# Fitting a nanobody to the helical surface of a DUF1048 protein

A helical surface that mixes hydrophobic and charged side chains asks two things of a binder: to cover the oily parts, and to offer partners to any polar groups it hides from water. This was the problem posed by a DUF1048 domain-containing protein from unclassified Bacillota. The binder was a nanobody, a single antibody domain with three recognition loops, CDR1 to CDR3.

Target sequence: MVEELMNRYWDMAMESGPDLEGFVKRAAAGEFGPVSRADITAFLREVEAITIANIETKASEGGVFARMKDEVIQETRAQINELIEKYGEM

Starting nanobody: EVQLVESGGGLVQPGGSLRLSCAASGGTLGFYALGWFRQAPGKEREFVAAIRPTTGRTAYADSVKGRFTISADNSKNTAYLQMNSLKPEDTAVYYCAKRYPFIGDDWGQGTLVTVSS

A model of the two together, with the target as the first chain:
């Protein structure tokens, strides 16, 4: 399930840009078939891990982004936790 | 800092072909998509094509399906857009982008493609 959700999210995001809350809302509404709250949690934790890895990669390349790395990571974790609270299992 | 450098734009007659390149210097392969967008004068920027280099998955706008092909060379950190059967409607500035799931995209400066007889 997580891999299927990940591929669907990437297909959407490649064309339309990132809209994680909109995607999770559609998944919770059953648009992609039966998706449990546990599945949504696992998906969101994987998105979090990927996003943090990308932040680290961009930060290692220097610039203004490197100076803001910790703030961007903290914001990412906070956003993911909020979505898990709404749509997943805390 | 990562720079995206587009090349391959130019003037071409209708029915002609061009190949655009997008080189991502200073970066590593990661969890992102490389894509092409275009903007004609007085219009909004629109999606053209994208590829996930790690999986090879692609997406195309309906207006270019069958005419344009996107590919990636992971060893060179480069994406290519082969544009065939070009029409005057394809005239635009073409922008390369690295698109990430949650963080802001990186954009190139653009390369002009003009399709005119």
């Amino acid at each position: 399930m997580v891999e299927e959700l990940m591929n669907r999210y990437w297909d959407m995001a490649m064309e339309s840009g990132p809209d994680l809350e909109g995607f999770v809302k559609r998944a919770a509404a059953g648009e992609f078939g039966p998706v449990s709250r546990a599945d949504i949690t696992a998906f969101l934790r994987e998105v979090e891990a990927i996003t943090i890895a990308n932040i680290e990669t961009k930060a290692s390349e220097g610039g203004v982004f490197a100076r803001m790395k910790d703030e961007v990571i903290q914001e990412t974790r906070a956003q993911i936790n909020e979505l898990i609270e709404k749509y997943g299992e805390m | 800092e990562v720079q995206l450098v587009e090349s391959g734009g130019g003037l071409v007659q209708p029915g002609g072909s061009l190949r655009l390149s997008c080189a991502a210097s200073g970066g590593t392969l990661g969890f992102y998509a490389l894509g092409w967008f275009r903007q004609a004068p007085g219009k909004e920027r629109e999606f053209v094509a994208a590829i996930r280099p790690t999986t090879g998955r692609t997406a195309y706008a309906d207006s270019v399906k069958g005419r344009f092909t996107i590919s990636a060379d992971n060893s060179k950190n480069t994406a290519y857009l082969q544009m065939n059967s070009l029409k005057p409607e394809d005239t635009a500035v073409y922008y390369c982008a690295k698109r990430y799931p949650f963080i802001g995209d990186d954009w190139g400066q653009g390369t002009l493609v003009t399709v005119s007889s």

Residues are numbered sequentially along each chain, not by an antibody convention. All structures and effects on binding described here were computed, and none was measured. Each candidate was made from, and compared with, the best design so far, called the reference.

## 1. R52F

The CDR2 edit R52F was predicted to bind worse. In the reference, the binder's R52 donated a hydrogen bond to target N7 and lay against target W10 and M14. Phenylalanine could offer a hydrophobic face but no hydrogen bond. The candidate had no reliable pose, so the lost bond was only a possible cause.

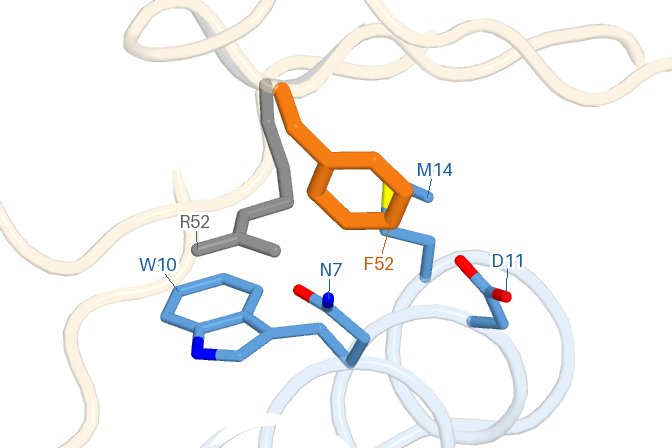
R52F laid onto the reference pose, with the old side chain in gray, the new one in orange and target N7, W10, D11 and M14 in blue. Here and below, any dashes link polar atoms that lie close in one sampled model; the discussion ignores those that don't recur across predictions.

## 2. R57Y

Changing R57 to tyrosine, also in CDR2, weakened the modelled interaction. The arginine had rested against target N7 and formed a salt bridge with target D11. A neutral tyrosine could not supply that charge pairing, which may explain the result, although its own position remained uncertain.

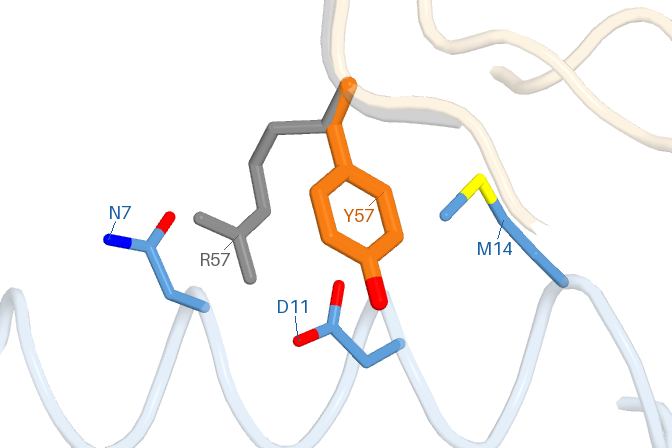
R57Y laid onto the reference pose, near target N7, D11 and M14.

## 3. F102S

In CDR3, F102S was expected to hurt binding. The binder's F102 sat among target L20, V47, T51 and Q79, a partly hydrophobic patch. Small, polar serine would probably leave much of that patch uncovered, but no dependable arrangement of the complex emerged to confirm this.

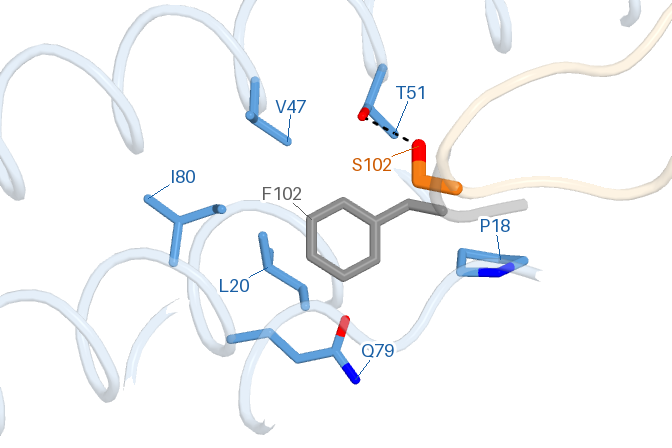
F102S with target P18, L20, V47, T51, Q79 and I80.

## 4. Y32K and F102T

Combining Y32K in CDR1 with F102T gave a weaker modelled interaction. The binder's Y32 had only grazed target W10, whereas F102 had covered the patch around target L20. Lysine introduced a charge near the interface, and threonine removed most of the hydrophobic bulk at 102. With an uncertain pose and two edits, their effects could not be separated.

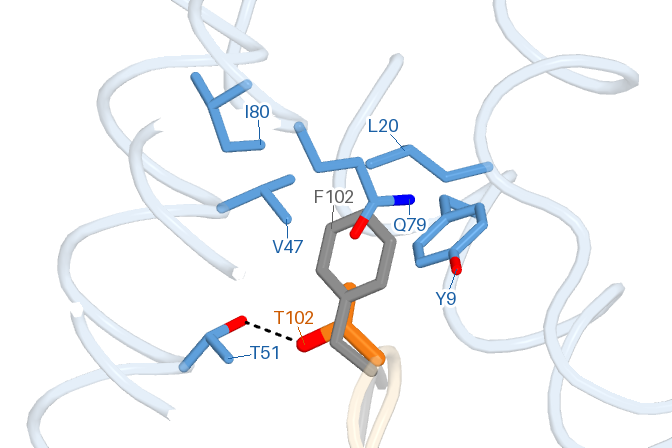
F102T with target Y9, L20, V47, T51, Q79 and I80.

## 5. R52I and D106E

The candidate carrying R52I and the CDR3 edit D106E was predicted to bind worse. Isoleucine could not reproduce the hydrogen bond from R52 to target N7. The binder's D106 had formed a salt bridge with target K58, and glutamate kept the charge on a longer side chain. Whether the bridge survived was unclear because the complex was not reliably placed, and either edit could have been responsible.

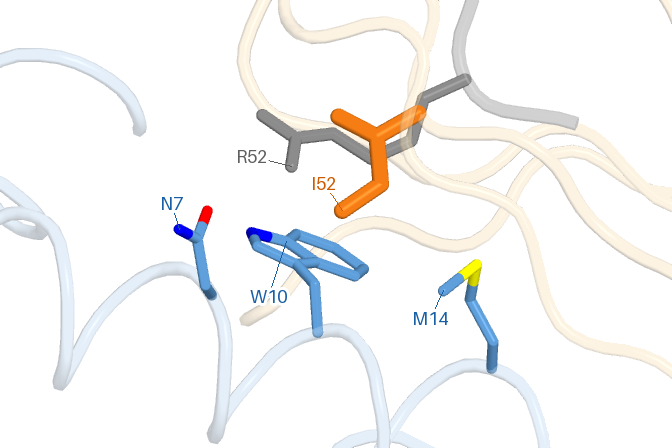
R52I with target N7, W10 and M14.

## 6. Y100D

With Y100D in CDR3, the modelled interaction became weaker. The tyrosine had lain against target N54 and K58. Aspartate might in principle attract that lysine, but it lacks the ring's broad surface and is costly to remove from water. Lost surface contact was a plausible explanation, though there was no trustworthy pose against which to check it.

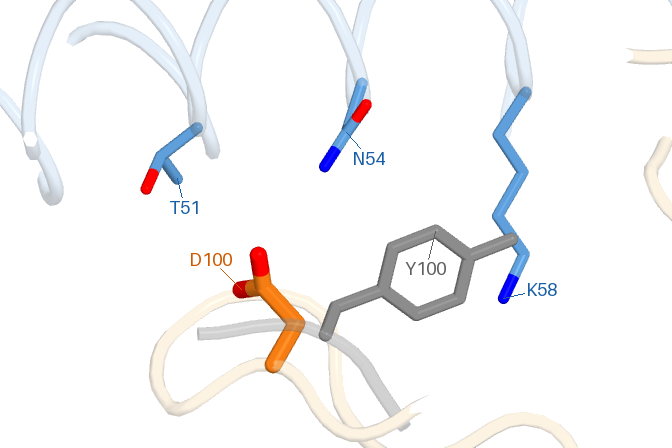
Y100D with target T51, N54 and K58.

## 7. R52W and F102V

Together, R52W and F102V were expected to hurt. Tryptophan put a bulky, rigid ring where the flexible arginine had reached target N7, W10 and M14. Valine kept position 102 hydrophobic but had less reach toward target L20 and V47. The binding geometry was unresolved, and the loss could not be assigned to one edit.

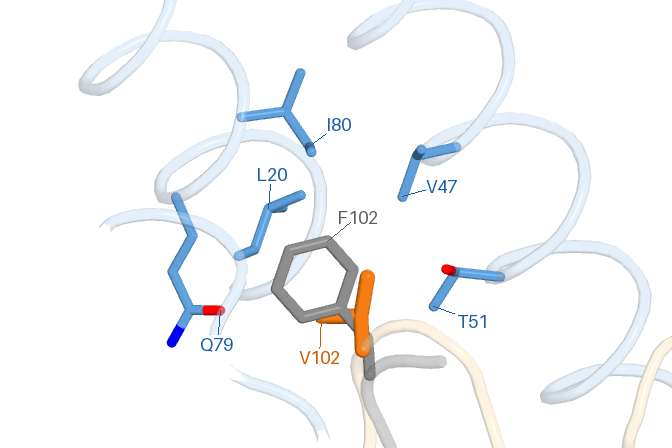
F102V with target L20, V47, T51, Q79 and I80.

## 8. D106N

On its own, D106N was predicted to worsen binding. Asparagine is close to aspartate in size and shape but is neutral, so it could not form the salt bridge to target K58. This pointed to the charge as the useful feature, a tentative inference since the candidate's pose was doubtful.

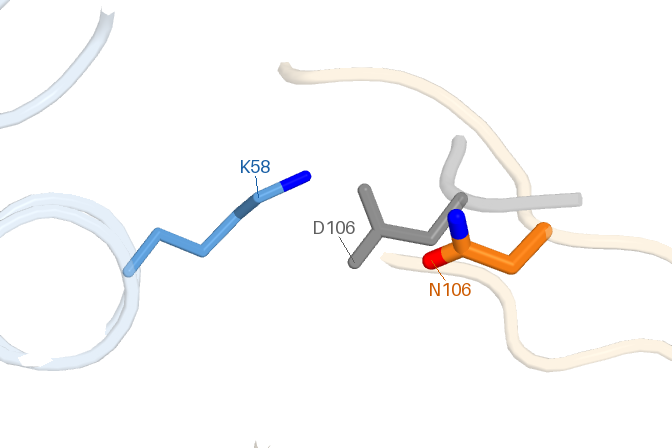
D106N beside target K58.

## 9. F102R

A weaker modelled interaction followed from F102R. Arginine had the length to reach the patch that phenylalanine had covered, but would bring a positive charge toward target L20 and V47. No convincing pose was found. Taken with the serine result, this suggested that the position needed hydrophobic character, which length alone could not replace.

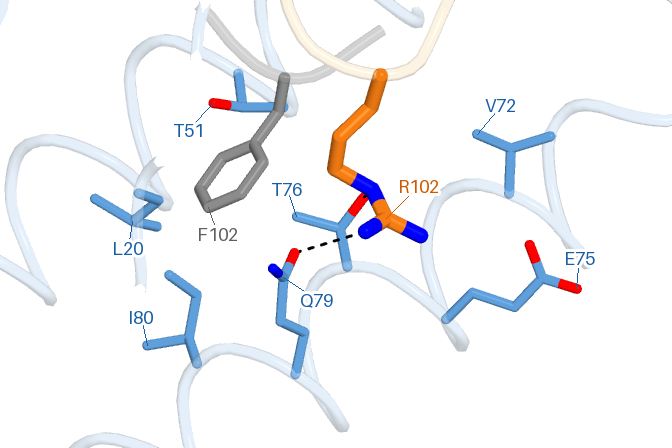
F102R with target L20, T51, V72, E75, T76, Q79 and I80.

## 10. R52Y

Tyrosine in place of the binder's R52 was predicted to bind worse. Its hydroxyl could donate a hydrogen bond, but from a rigid ring that might not reach target N7 while fitting against W10 and M14. Its placement was again uncertain. All the replacements tried at 52 lacked arginine's combination of flexibility, charge and a polar tip, any of which may have mattered.

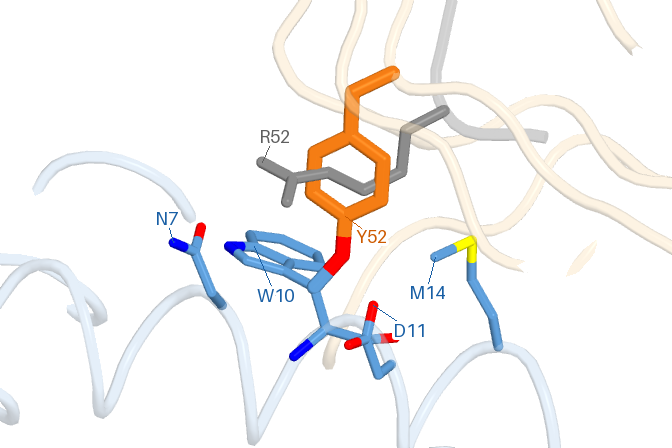
R52Y with target N7, W10, D11 and M14.

## 11. D106Y

The edit D106Y weakened the modelled interaction. It exchanged the carboxylate that paired with target K58 for a large neutral ring, and the complex could not be modelled with confidence. As with asparagine, loss of the salt bridge was a reasonable explanation. The reference was still the starting design.

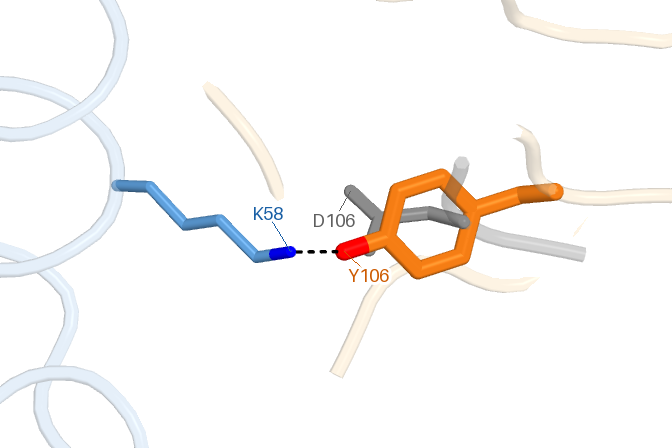
D106Y beside target K58.

## 12. L29S

In CDR1, L29S was predicted to bind better. Leucine had made no consistent contact with the target, whereas serine formed a hydrogen bond with target N54. Elsewhere, the binder's R99 lost its contact with target G17. A small polar group plausibly suited the exposed asparagine better than an unengaged hydrophobic one. The candidate became the reference, carrying L29S forward.

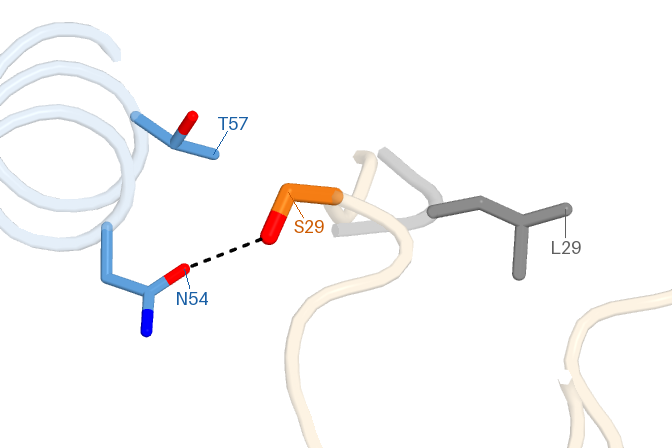
L29S with target N54 and T57.

## 13. F31G and T55V

Pairing F31G in CDR1 with T55V in CDR2 made the modelled interaction much stronger. The binder's F31 had leaned on target I50 and made a backbone hydrogen bond to target N54. Glycine gave up the side-chain contact but kept the bond. Binder position 55 had no persistent contact as either threonine or valine.

Other contacts shifted too. The backbone of binder G26 gained a hydrogen bond to target E61, and binder I103 settled against target K58, while binder G104 lost its backbone bond to that lysine. Removing the ring may have let CDR1 sit more comfortably, but neither edit was tested alone, so neither could take the credit. Both entered the reference.

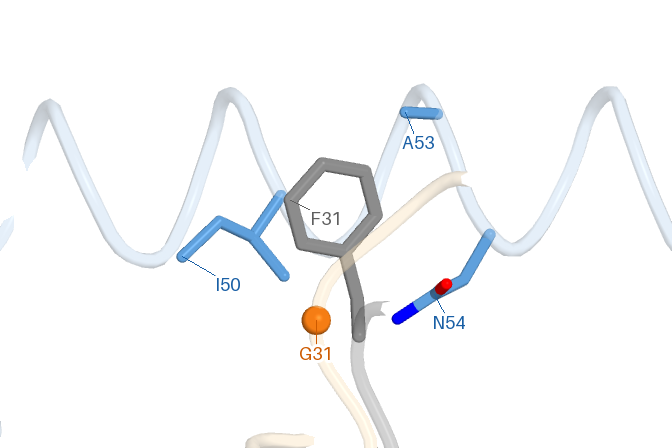
F31G with target I50, A53 and N54.

## 14. D105S

The CDR3 edit D105S was expected to hurt binding. Aspartate had only brushed target P18, and serine made no lasting contact. So marginal a change did not explain the outcome. An effect on loop shape or overall charge was possible, and D105 was retained.

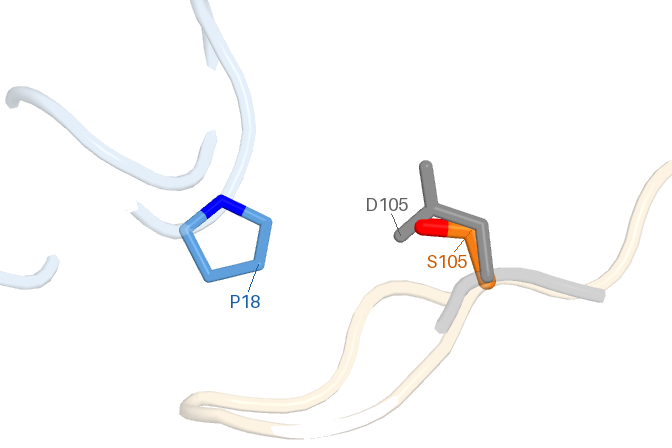
D105S near target P18.

## 15. F102L

With F102L, the modelled interaction grew stronger. In the current reference, the binder's F102 touched target L20, T51, T76 and Q79. Leucine kept L20 and T51 and let go of the polar T76 and Q79, so more contacts did not account for the gain. Unlike serine, threonine or arginine, leucine was wholly hydrophobic, and it reached farther than valine. It may have fitted the patch more easily than a rigid ring. F102L joined the reference.

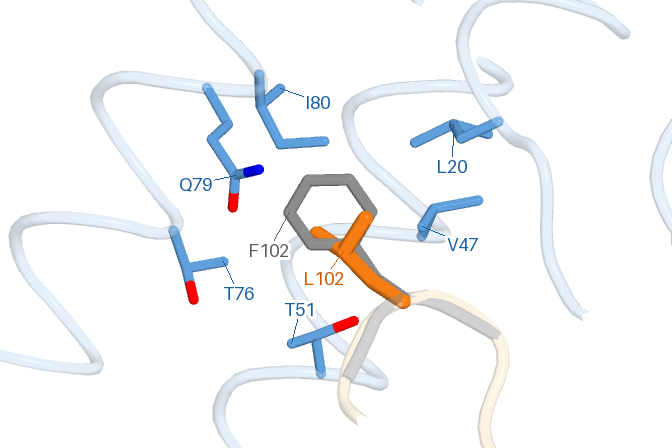
F102L with target L20, V47, T51, T76, Q79 and I80.

## 16. G31M

The candidate with G31M was predicted to bind far worse. Methionine restored contact with target I50 and kept the backbone hydrogen bond to target N54. Meanwhile, the binder's R99 traded a hydrogen bond to the backbone of target A13 for one to that of E15, and lost contact with target G17.

Both methionine and phenylalanine at 31 reached target I50, yet both belonged to designs predicted to bind much worse than their glycine counterparts. Bulk here may have disturbed the seating of the loops, or the backbone may have needed glycine's freedom. G31 stayed.

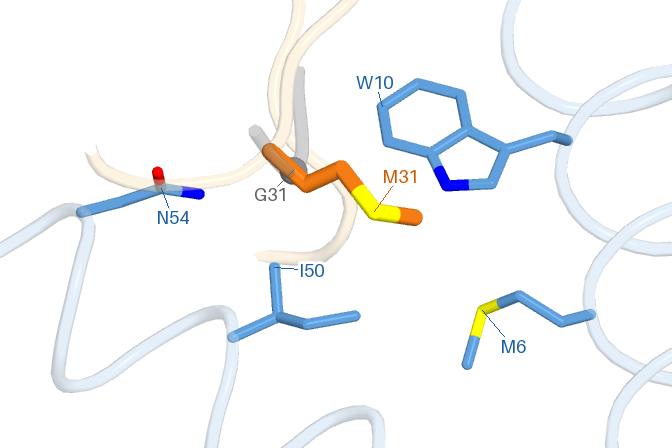
G31M with target M6, W10, I50 and N54.

## 17. I51W and L102V

Making I51W in CDR2 together with L102V weakened the modelled interaction. The binder's I51 had been in faint contact with target M14, and tryptophan found no stable partner on the target. At 102, the shorter valine kept target T51 but lost L20. That loss fitted a need for hydrophobic reach, although the bulky tryptophan could also have contributed. Neither edit was kept.

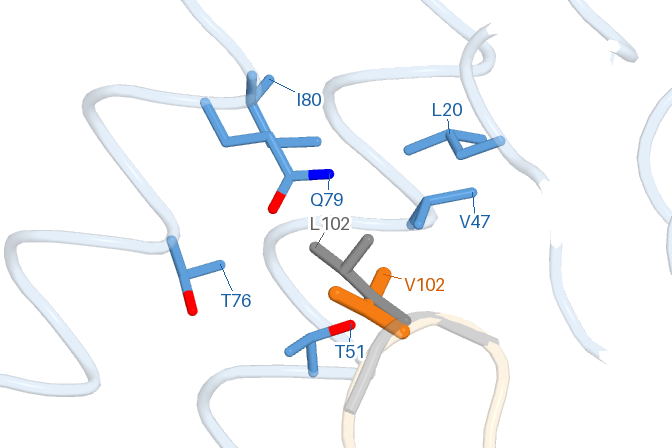
L102V with target L20, V47, T51, T76, Q79 and I80.

## The resulting design

The best design was candidate 15, carrying L29S, F31G, T55V and F102L. It was predicted to bind far better than the starting nanobody, and its interface was modelled with confidence. The hydrogen bond first seen from binder S29 was not among its final contacts, so that bond could not be assumed to provide a lasting benefit.

Final nanobody: EVQLVESGGGLVQPGGSLRLSCAASGGTSGGYALGWFRQAPGKEREFVAAIRPTVGRTAYADSVKGRFTISADNSKNTAYLQMNSLKPEDTAVYYCAKRYPLIGDDWGQGTLVTVSS

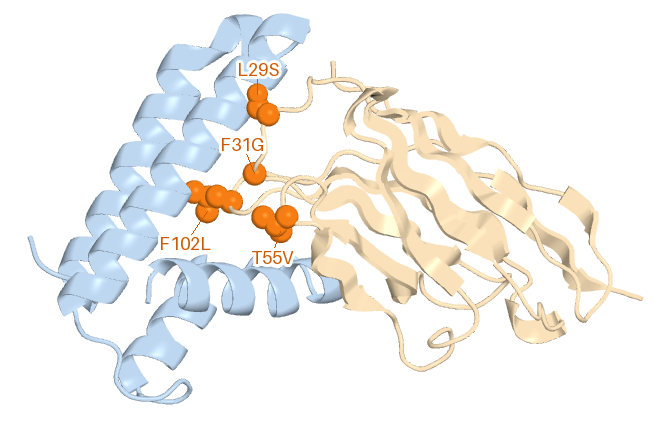
The final complex, with the target in pale blue, the binder in pale orange and the side chains that differ from the start as orange spheres.

## What this target wants from a binder

Around target W10 and M14, the predictions favored hydrophobic cover bordered by polar partners. Binder A33, F47, A50, R99 and P101 contributed to the cover, with R99 also bonding to the target backbone. Arginine was favored at binder 52, to reach target N7, and at 57, to pair with target D11.

Along the helix bearing target N54, K58 and E61, the predictions favored glycine at binder 31, tyrosine over aspartate at 100, and aspartate at 106 to pair with the lysine. Binder I103 covered target I55 and K58, while E1, S25 and G26 formed hydrogen bonds with target E61. Serine was preferred to leucine at binder 29, and aspartate to serine at 105. At binder 102, facing target L20 and T51, a medium-sized hydrophobic side chain fared best, with leucine ahead of phenylalanine.

The changes to avoid, according to the models, were bulk at binder 31, aromatic replacements for the arginines at 52 and 57, loss of charge at 106, and small or charged side chains at 102. Many of these warnings rested on uncertain poses, making the preferences better supported than their structural explanations.